The target is the bacterial ribonuclease VapC.

Target sequence: MIILDTNVISEIIKKQPDEHVANWLRNQDTSNLATTAITVAELLAGICRMPEGKRRKYTDTTVKLALMTLEDRTFAFDTQAAADYAHILVEREHRGTPTSIQDAMIAAIACSWDAAIATRNIKDFEGTDVELINPWEFA

Starting nanobody, numbered sequentially along its chain: QLQLVESGGGLVQAGGSMRLSCAASGSIIGSVMGWHRQAPGKQRELVAAISDYLTAYDDSVKGRFTISRDNTKNTVYLQMNSLKVEDTAVYYCARFDGDLIGGSNYWGQGTQVTVSS

Modelled complex:
Amino acid sequence: MIILDTNVISEIIKKQPDEHVANWLRNQDTSNLATTAITVAELLAGICRMPEGKRRKYTDTTVKLALMTLEDRTFAFDTQAAADYAHILVEREHRGTPTSIQDAMIAAIACSWDAAIATRNIKDFEGTDVELINPWEFA
Amino acid sequence: QLQLVESGGGLVQAGGSMRLSCAASGSIIGSVMGWHRQAPGKQRELVAAISDYLTAYDDSVKGRFTISRDNTKNTVYLQMNSLKVEDTAVYYCARFDGDLIGGSNYWGQGTQVTVSS
Repeated sequence: MIILDTNVISEIIKKQPDEHVANWLRNQDTSNLATTAITVAELLAGICRMPEGKRRKYTDTTVKLALMTLEDRTFAFDTQAAADYAHILVEREHRGTPTSIQDAMIAAIACSWDAAIATRNIKDFEGTDVELINPWEFA
Repeated sequence: QLQLVESGGGLVQAGGSMRLSCAASGSIIGSVMGWHRQAPGKQRELVAAISDYLTAYDDSVKGRFTISRDNTKNTVYLQMNSLKVEDTAVYYCARFDGDLIGGSNYWGQGTQVTVSS
């Protein structure tokens, strides 16, 4: 199972996504793709910040399509993830490699489901024992 | 103005298959397209939607219906398998403009699908 982070979903909803990302997506079984409630919140907040117009309407339509595709595989930050989150935060503090709260929560959810993360920002998740995939480096 | 023309509807027995087509008068590239249906006495409901890269389905049709598109023919298809009496409705092709359910979408005239037991 592969959890798509915010930047992957933001790319695949574009009218002209990066061709490596588009090709990576075409090679995936959709039933193996997931996301998190953290990413949902970020995507919806992004739409709320956009000025009214055709670009906002397009983004709103395509985000809702993506969320509908993943609705059975959108994972919450629950008490199992909270335990993993505590370990991730303390370990990264000890290493001197702080991470954002949002990225730590996404990593914690991925750990609790034994899932990989697809992201452009590999460095933000290094050292978390989570398998990391960068779709922009796909052939 | 974009015009949408549905075809392929008709009468079919339960368990059967049917393919709907939606021909657009202009390019569908970069658009979110799809299908709604309206059964007698019910509100219009989303069946399936497709962009250039993503598809989504209502839970009632997952695994039975497949949406596809041909950008060179400006056509969207709905392959309906394992049809049930509950699938009886008028099916509308749409180009979605914001909301997937209602609002300012562009609609075709609809095609009747009737599933007999």

Every structure and every shift in binding described here comes from computation, not experiment.

## Variant 1: A56Q

Binder residue A56, in CDR2, rests against the target's helical M68. With glutamine in its place, the variant ranks lower than the starting design, which remains the incumbent. No reliable pose emerges, so we can only infer that a longer, polar side chain suits this nonpolar contact less well than a methyl group does.

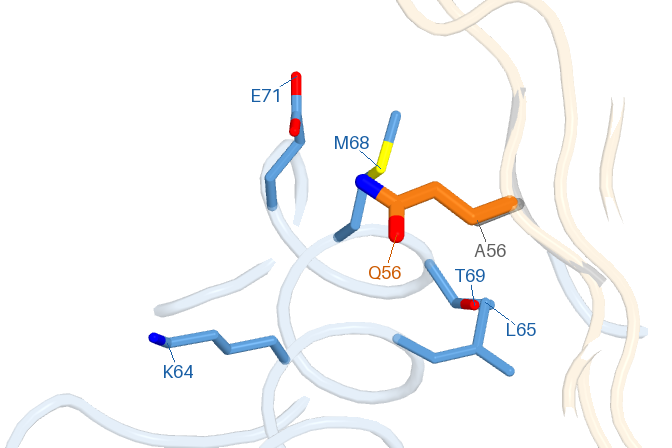
A56Q laid onto the incumbent's pose, with the old side chain gray, the new one orange, and target residues K64, L65, M68, T69 and E71 blue. Dashes in these pictures mark polar contacts in a single prediction; only those that persist from model to model count as bonds in the text.

## Variant 2: G98Y

G98, in the binder's CDR3, hydrogen-bonds through its backbone to the target's T61. Tyrosine here comes out far behind in the prediction and is dropped. The complex cannot be modelled with confidence. Perhaps this loop cannot accommodate the ring, or depends in its present form on glycine's flexibility.

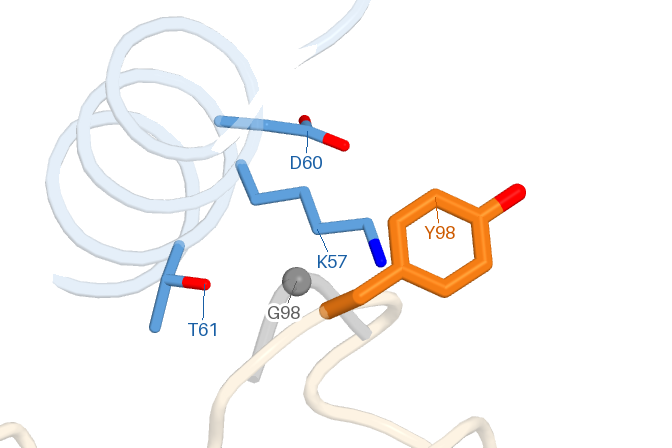
G98Y placed on the incumbent's pose beside target residues K57, D60 and T61.

## Variant 3: G98E

The same glycine, with its backbone bond to target T61, now becomes glutamate. This variant ranks far lower, and the starting design stays. Again the pose is uncertain, so there are no contacts to explain why this binder takes the mutation badly.

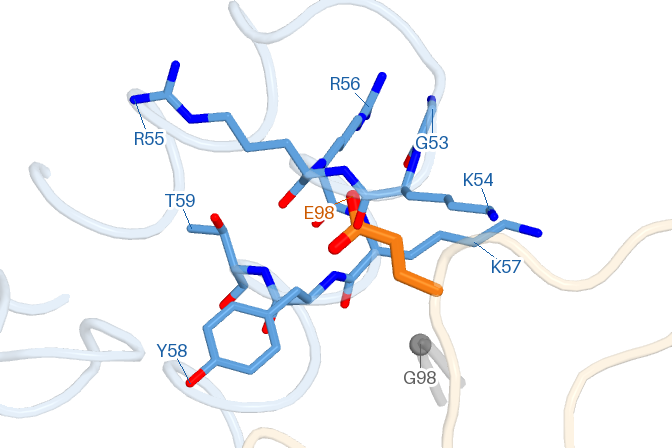
G98E overlaid on the incumbent's pose near target residues including K54, K57 and Y58.

## Variant 4: S51T

S51, in CDR2, only grazes the target's L65. Changing it to threonine puts the variant far behind in the prediction, and serine is kept. No dependable pose is found. Threonine adds just a methyl group, but that branch lies next to the backbone, where it may crowd the loop.

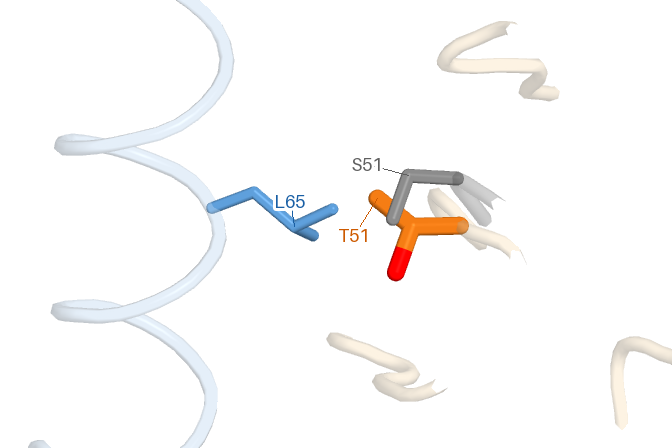
S51T shown with the target's L65.

## Variant 5: I101F

I101, in CDR3, has no lasting contact with the target. Phenylalanine at this position ranks higher, and the variant becomes the incumbent. The ring just reaches the target's M68. Aromatic rings pair well with methionine, although so light a touch may not be the whole explanation.

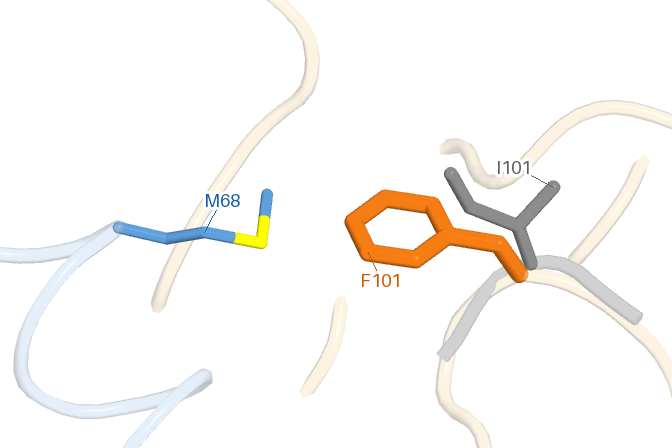
I101F shown with the target's M68.

## Variant 6: A56I

Isoleucine replaces the binder's A56, which still lies against target M68. The result is far behind the incumbent in the prediction, so alanine stays. The model settles on no trustworthy pose. Since a polar and a nonpolar replacement have both lost ground, size is a likelier problem than polarity.

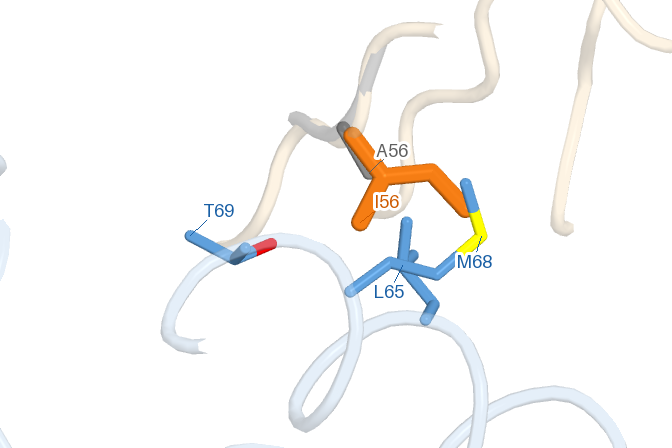
A56I laid onto the incumbent's pose with target residues L65, M68 and T69.

## Variant 7: Y53W

Y53, in CDR2, sits on a patch formed by the target's loop residue P17 and helical A22 and L25. Tryptophan ranks lower and is not carried forward. It retains those partners and also reaches target R26, so lost contacts do not explain the result. The larger, rigid ring system may fit the patch awkwardly.

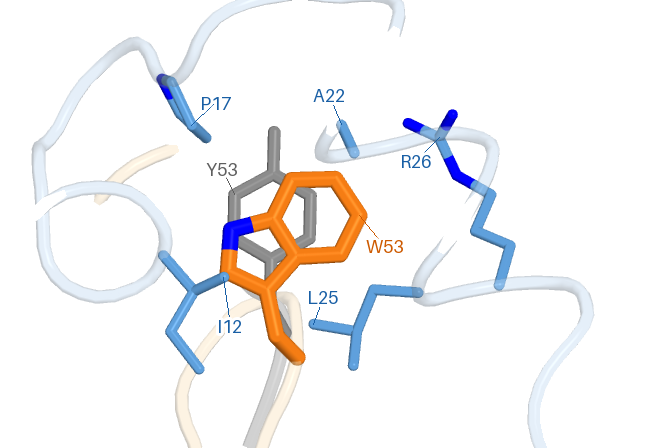
Y53W among target residues I12, P17, A22, L25 and R26.

## Variant 8: A56F

The binder's A56, in contact with target M68, is mutated to phenylalanine. The variant ranks far lower, leaving the incumbent in place. F56 touches target L65 as well as M68, and binder L100 also meets M68, but binder V32 in CDR1 loses L65. A bulky group here probably disturbs the neighbouring packing, consistent with all three larger residues trailing alanine.

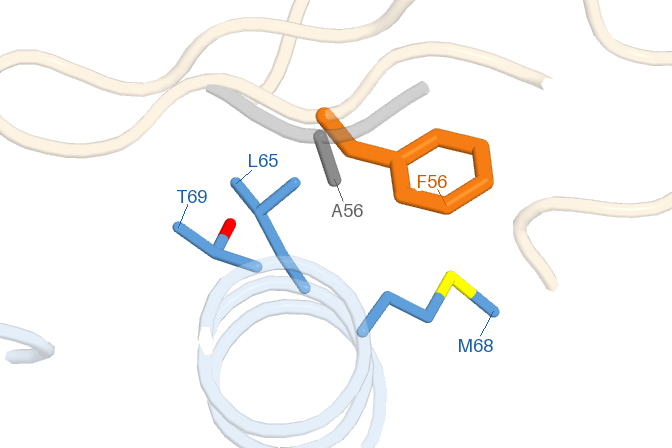
A56F beside target residues L65, M68 and T69.

## Variant 9: Y53L

Leucine takes the place of binder Y53 on the target's P17, A22 and L25. It comes out ahead in the prediction and joins I101F in the incumbent. L53 keeps those contacts and adds target I12 and R26, while its neighbour L54 gains target T69. A compact aliphatic side chain seems to settle into this largely nonpolar patch better than either aromatic one.

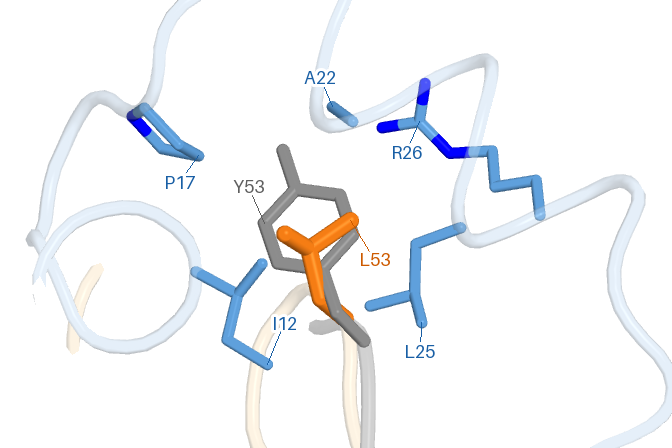
Y53L among target residues I12, P17, A22, L25 and R26.

## Variant 10: G98E

Glutamate again replaces G98, whose backbone bonds to target T61, this time in a binder carrying Y53L/I101F. The variant ranks higher and becomes the incumbent. E98 preserves the backbone bond, lies against the target's K57 and forms a salt bridge with it. The backbone of binder G30 also gains a hydrogen bond to target Y58.

The same mutation ranked far lower in variant 3, so its value depends on the background. Y53L/I101F may steady a pose in which the opposite charges can meet, though we cannot separate the roles of those two mutations.

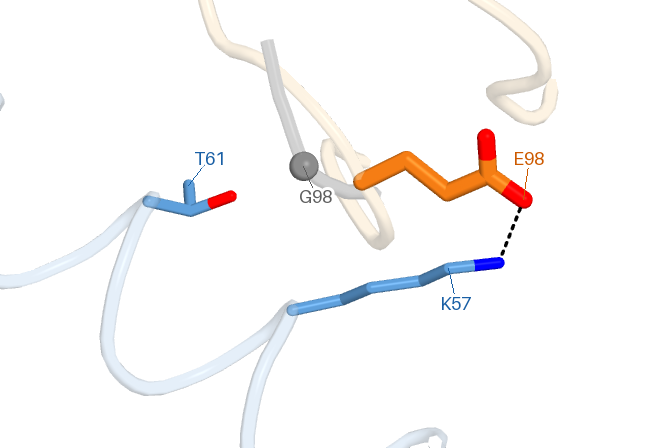
G98E with target residues K57 and T61.

## Variant 11: A49W

A49, in CDR2, makes only glancing contact with target L65. Tryptophan there falls far behind in the prediction and is discarded. W49 does press against L65, but binder V32 loses both T61 and L65 on the target, and binder G30 loses its bond to Y58. The large ring probably wedges CDR1 away from the helix.

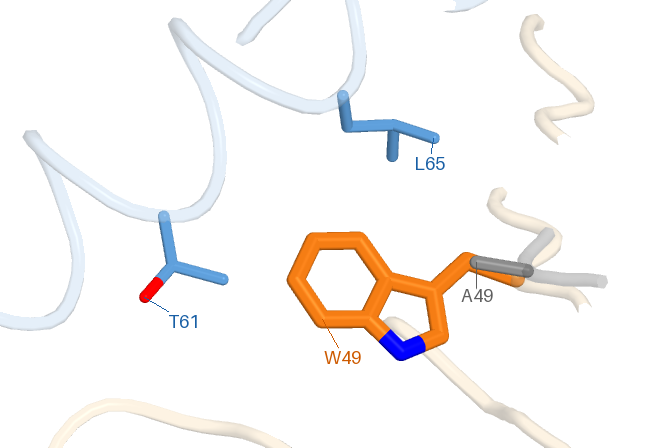
A49W with target residues T61 and L65.

## Variant 12: F101P

In the incumbent, binder F101 lies against the target's K64 and M68. Proline ranks far lower, so phenylalanine is retained. P101 makes no consistent contact, and the interface shifts around it. Binder F96 and E98 gain target T61 and Y58 respectively, and binder D97 forms a salt bridge with target K15. Meanwhile binder G30, V32 and K62 lose their respective contacts with Y58, T61 and E71. Removing the ring and constraining the CDR3 backbone may both contribute.

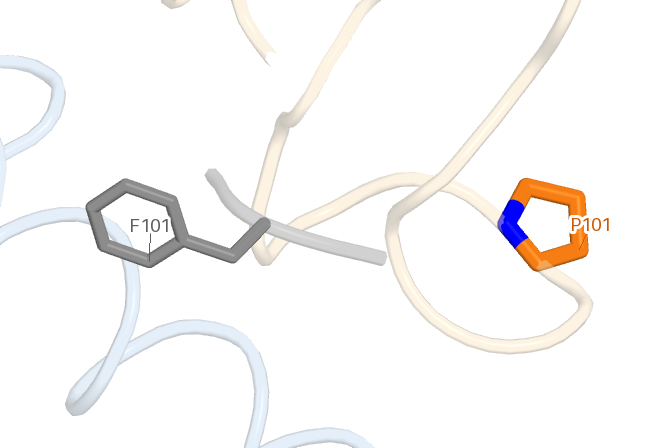
F101P with the old binder laid onto the new pose and no target residue near enough to draw.

## Variant 13: F96L

F96, in CDR3, lightly brushes the target's T61. The leucine variant comes out ahead in the prediction and takes over as incumbent. The backbones of binder L96, D97 and D99 now hydrogen-bond to T61, replacing the bond from E98, and D97 rests against target Y58. Because much of the gain involves the backbone, the smaller side chain probably helps by letting the loop reseat on the helix.

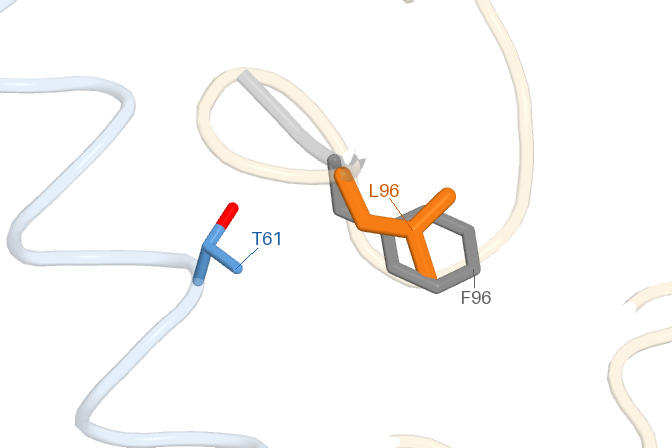
F96L beside the target's T61.

## Variant 14: D52N

D52, in CDR2, is in marginal contact with K15 on a target loop. Asparagine, similar in shape but uncharged, ranks far lower, and the incumbent stands. The binder adopts a different pose, with a backbone hydrogen bond between N52 and target E71. The negative charge may help set the original orientation, though so faint a contact cannot establish this.

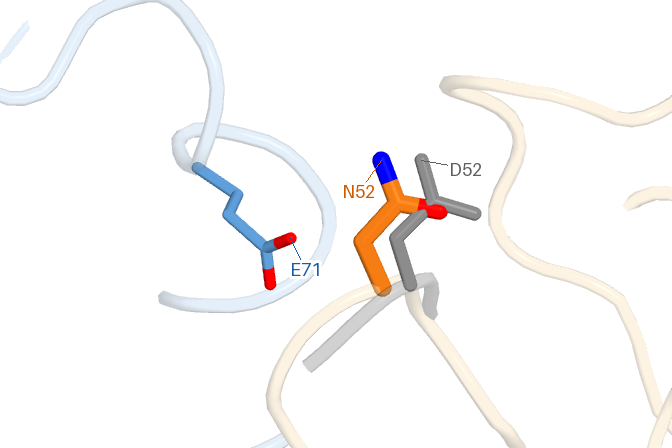
D52N and the target's E71, with the old binder laid onto the new pose.

## Variant 15: S51N

Binder S51, still just skimming target L65, becomes asparagine. The two designs come out about level in the prediction, and the incumbent is kept. N51 makes fuller contact with L65, and binder F101 regains target K64, with no clear benefit. Threonine's poor showing may therefore reflect branching more than size, although it was tested in a different background.

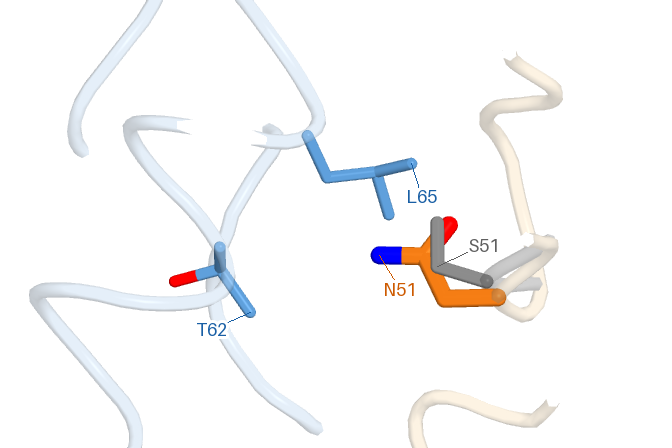
S51N with target residues T62 and L65.

## The final design and what the target favors

The best design overall is variant 13, which carries Y53L/F96L/G98E/I101F. It ranks far higher than the start, and its interface is predicted with confidence.

Final sequence: QLQLVESGGGLVQAGGSMRLSCAASGSIIGSVMGWHRQAPGKQRELVAAISDLLTAYDDSVKGRFTISRDNTKNTVYLQMNSLKVEDTAVYYCARLDEDLFGGSNYWGQGTQVTVSS

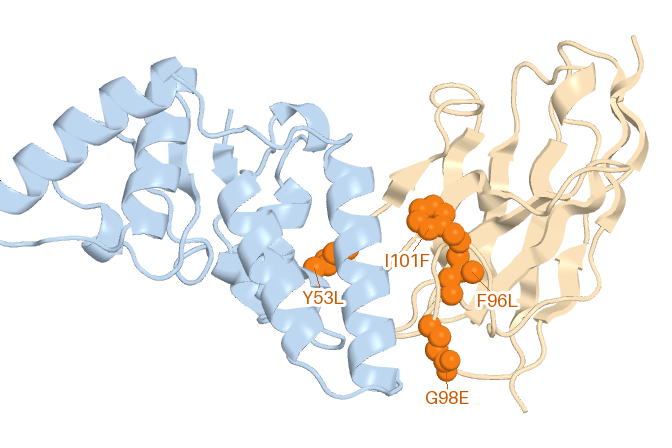
The final complex, with VapC pale blue, the nanobody pale orange, and the Y53L/F96L/G98E/I101F side chains as orange spheres.

The predictions favor a binder that covers the target's helical stretch from K57 to T69. Its nonpolar contacts come from binder V32 on T61 and L65, L54 on L65, A66 and T69, and L100 on T61 and K64. Binder L46, A56 and F101 gather around target M68, with alanine preferred at 56 and an aromatic ring at 101. On the separate target patch of I12, P17, A22, L25 and R26, leucine at binder position 53 is favored over tyrosine or tryptophan.

The modelled polar contacts rely heavily on backbone hydrogen bonds: binder L96, D97 and D99 to target T61, G30 and D97 to Y58, and T55 to T69. Leucine at 96 appears to support this arrangement better than phenylalanine. Salt bridges join binder K62 to target E71 and binder E98 to target K57, although glutamate at 98 is favored only in the background containing Y53L/I101F.

The predictions argue against larger residues at binder position 56, tryptophan at 49, threonine at 51, asparagine at 52, proline at 101 and, at least in the starting background, tyrosine at 98. Around the target's L65 and M68, they favor side chains that fit without displacing their neighbours' contacts.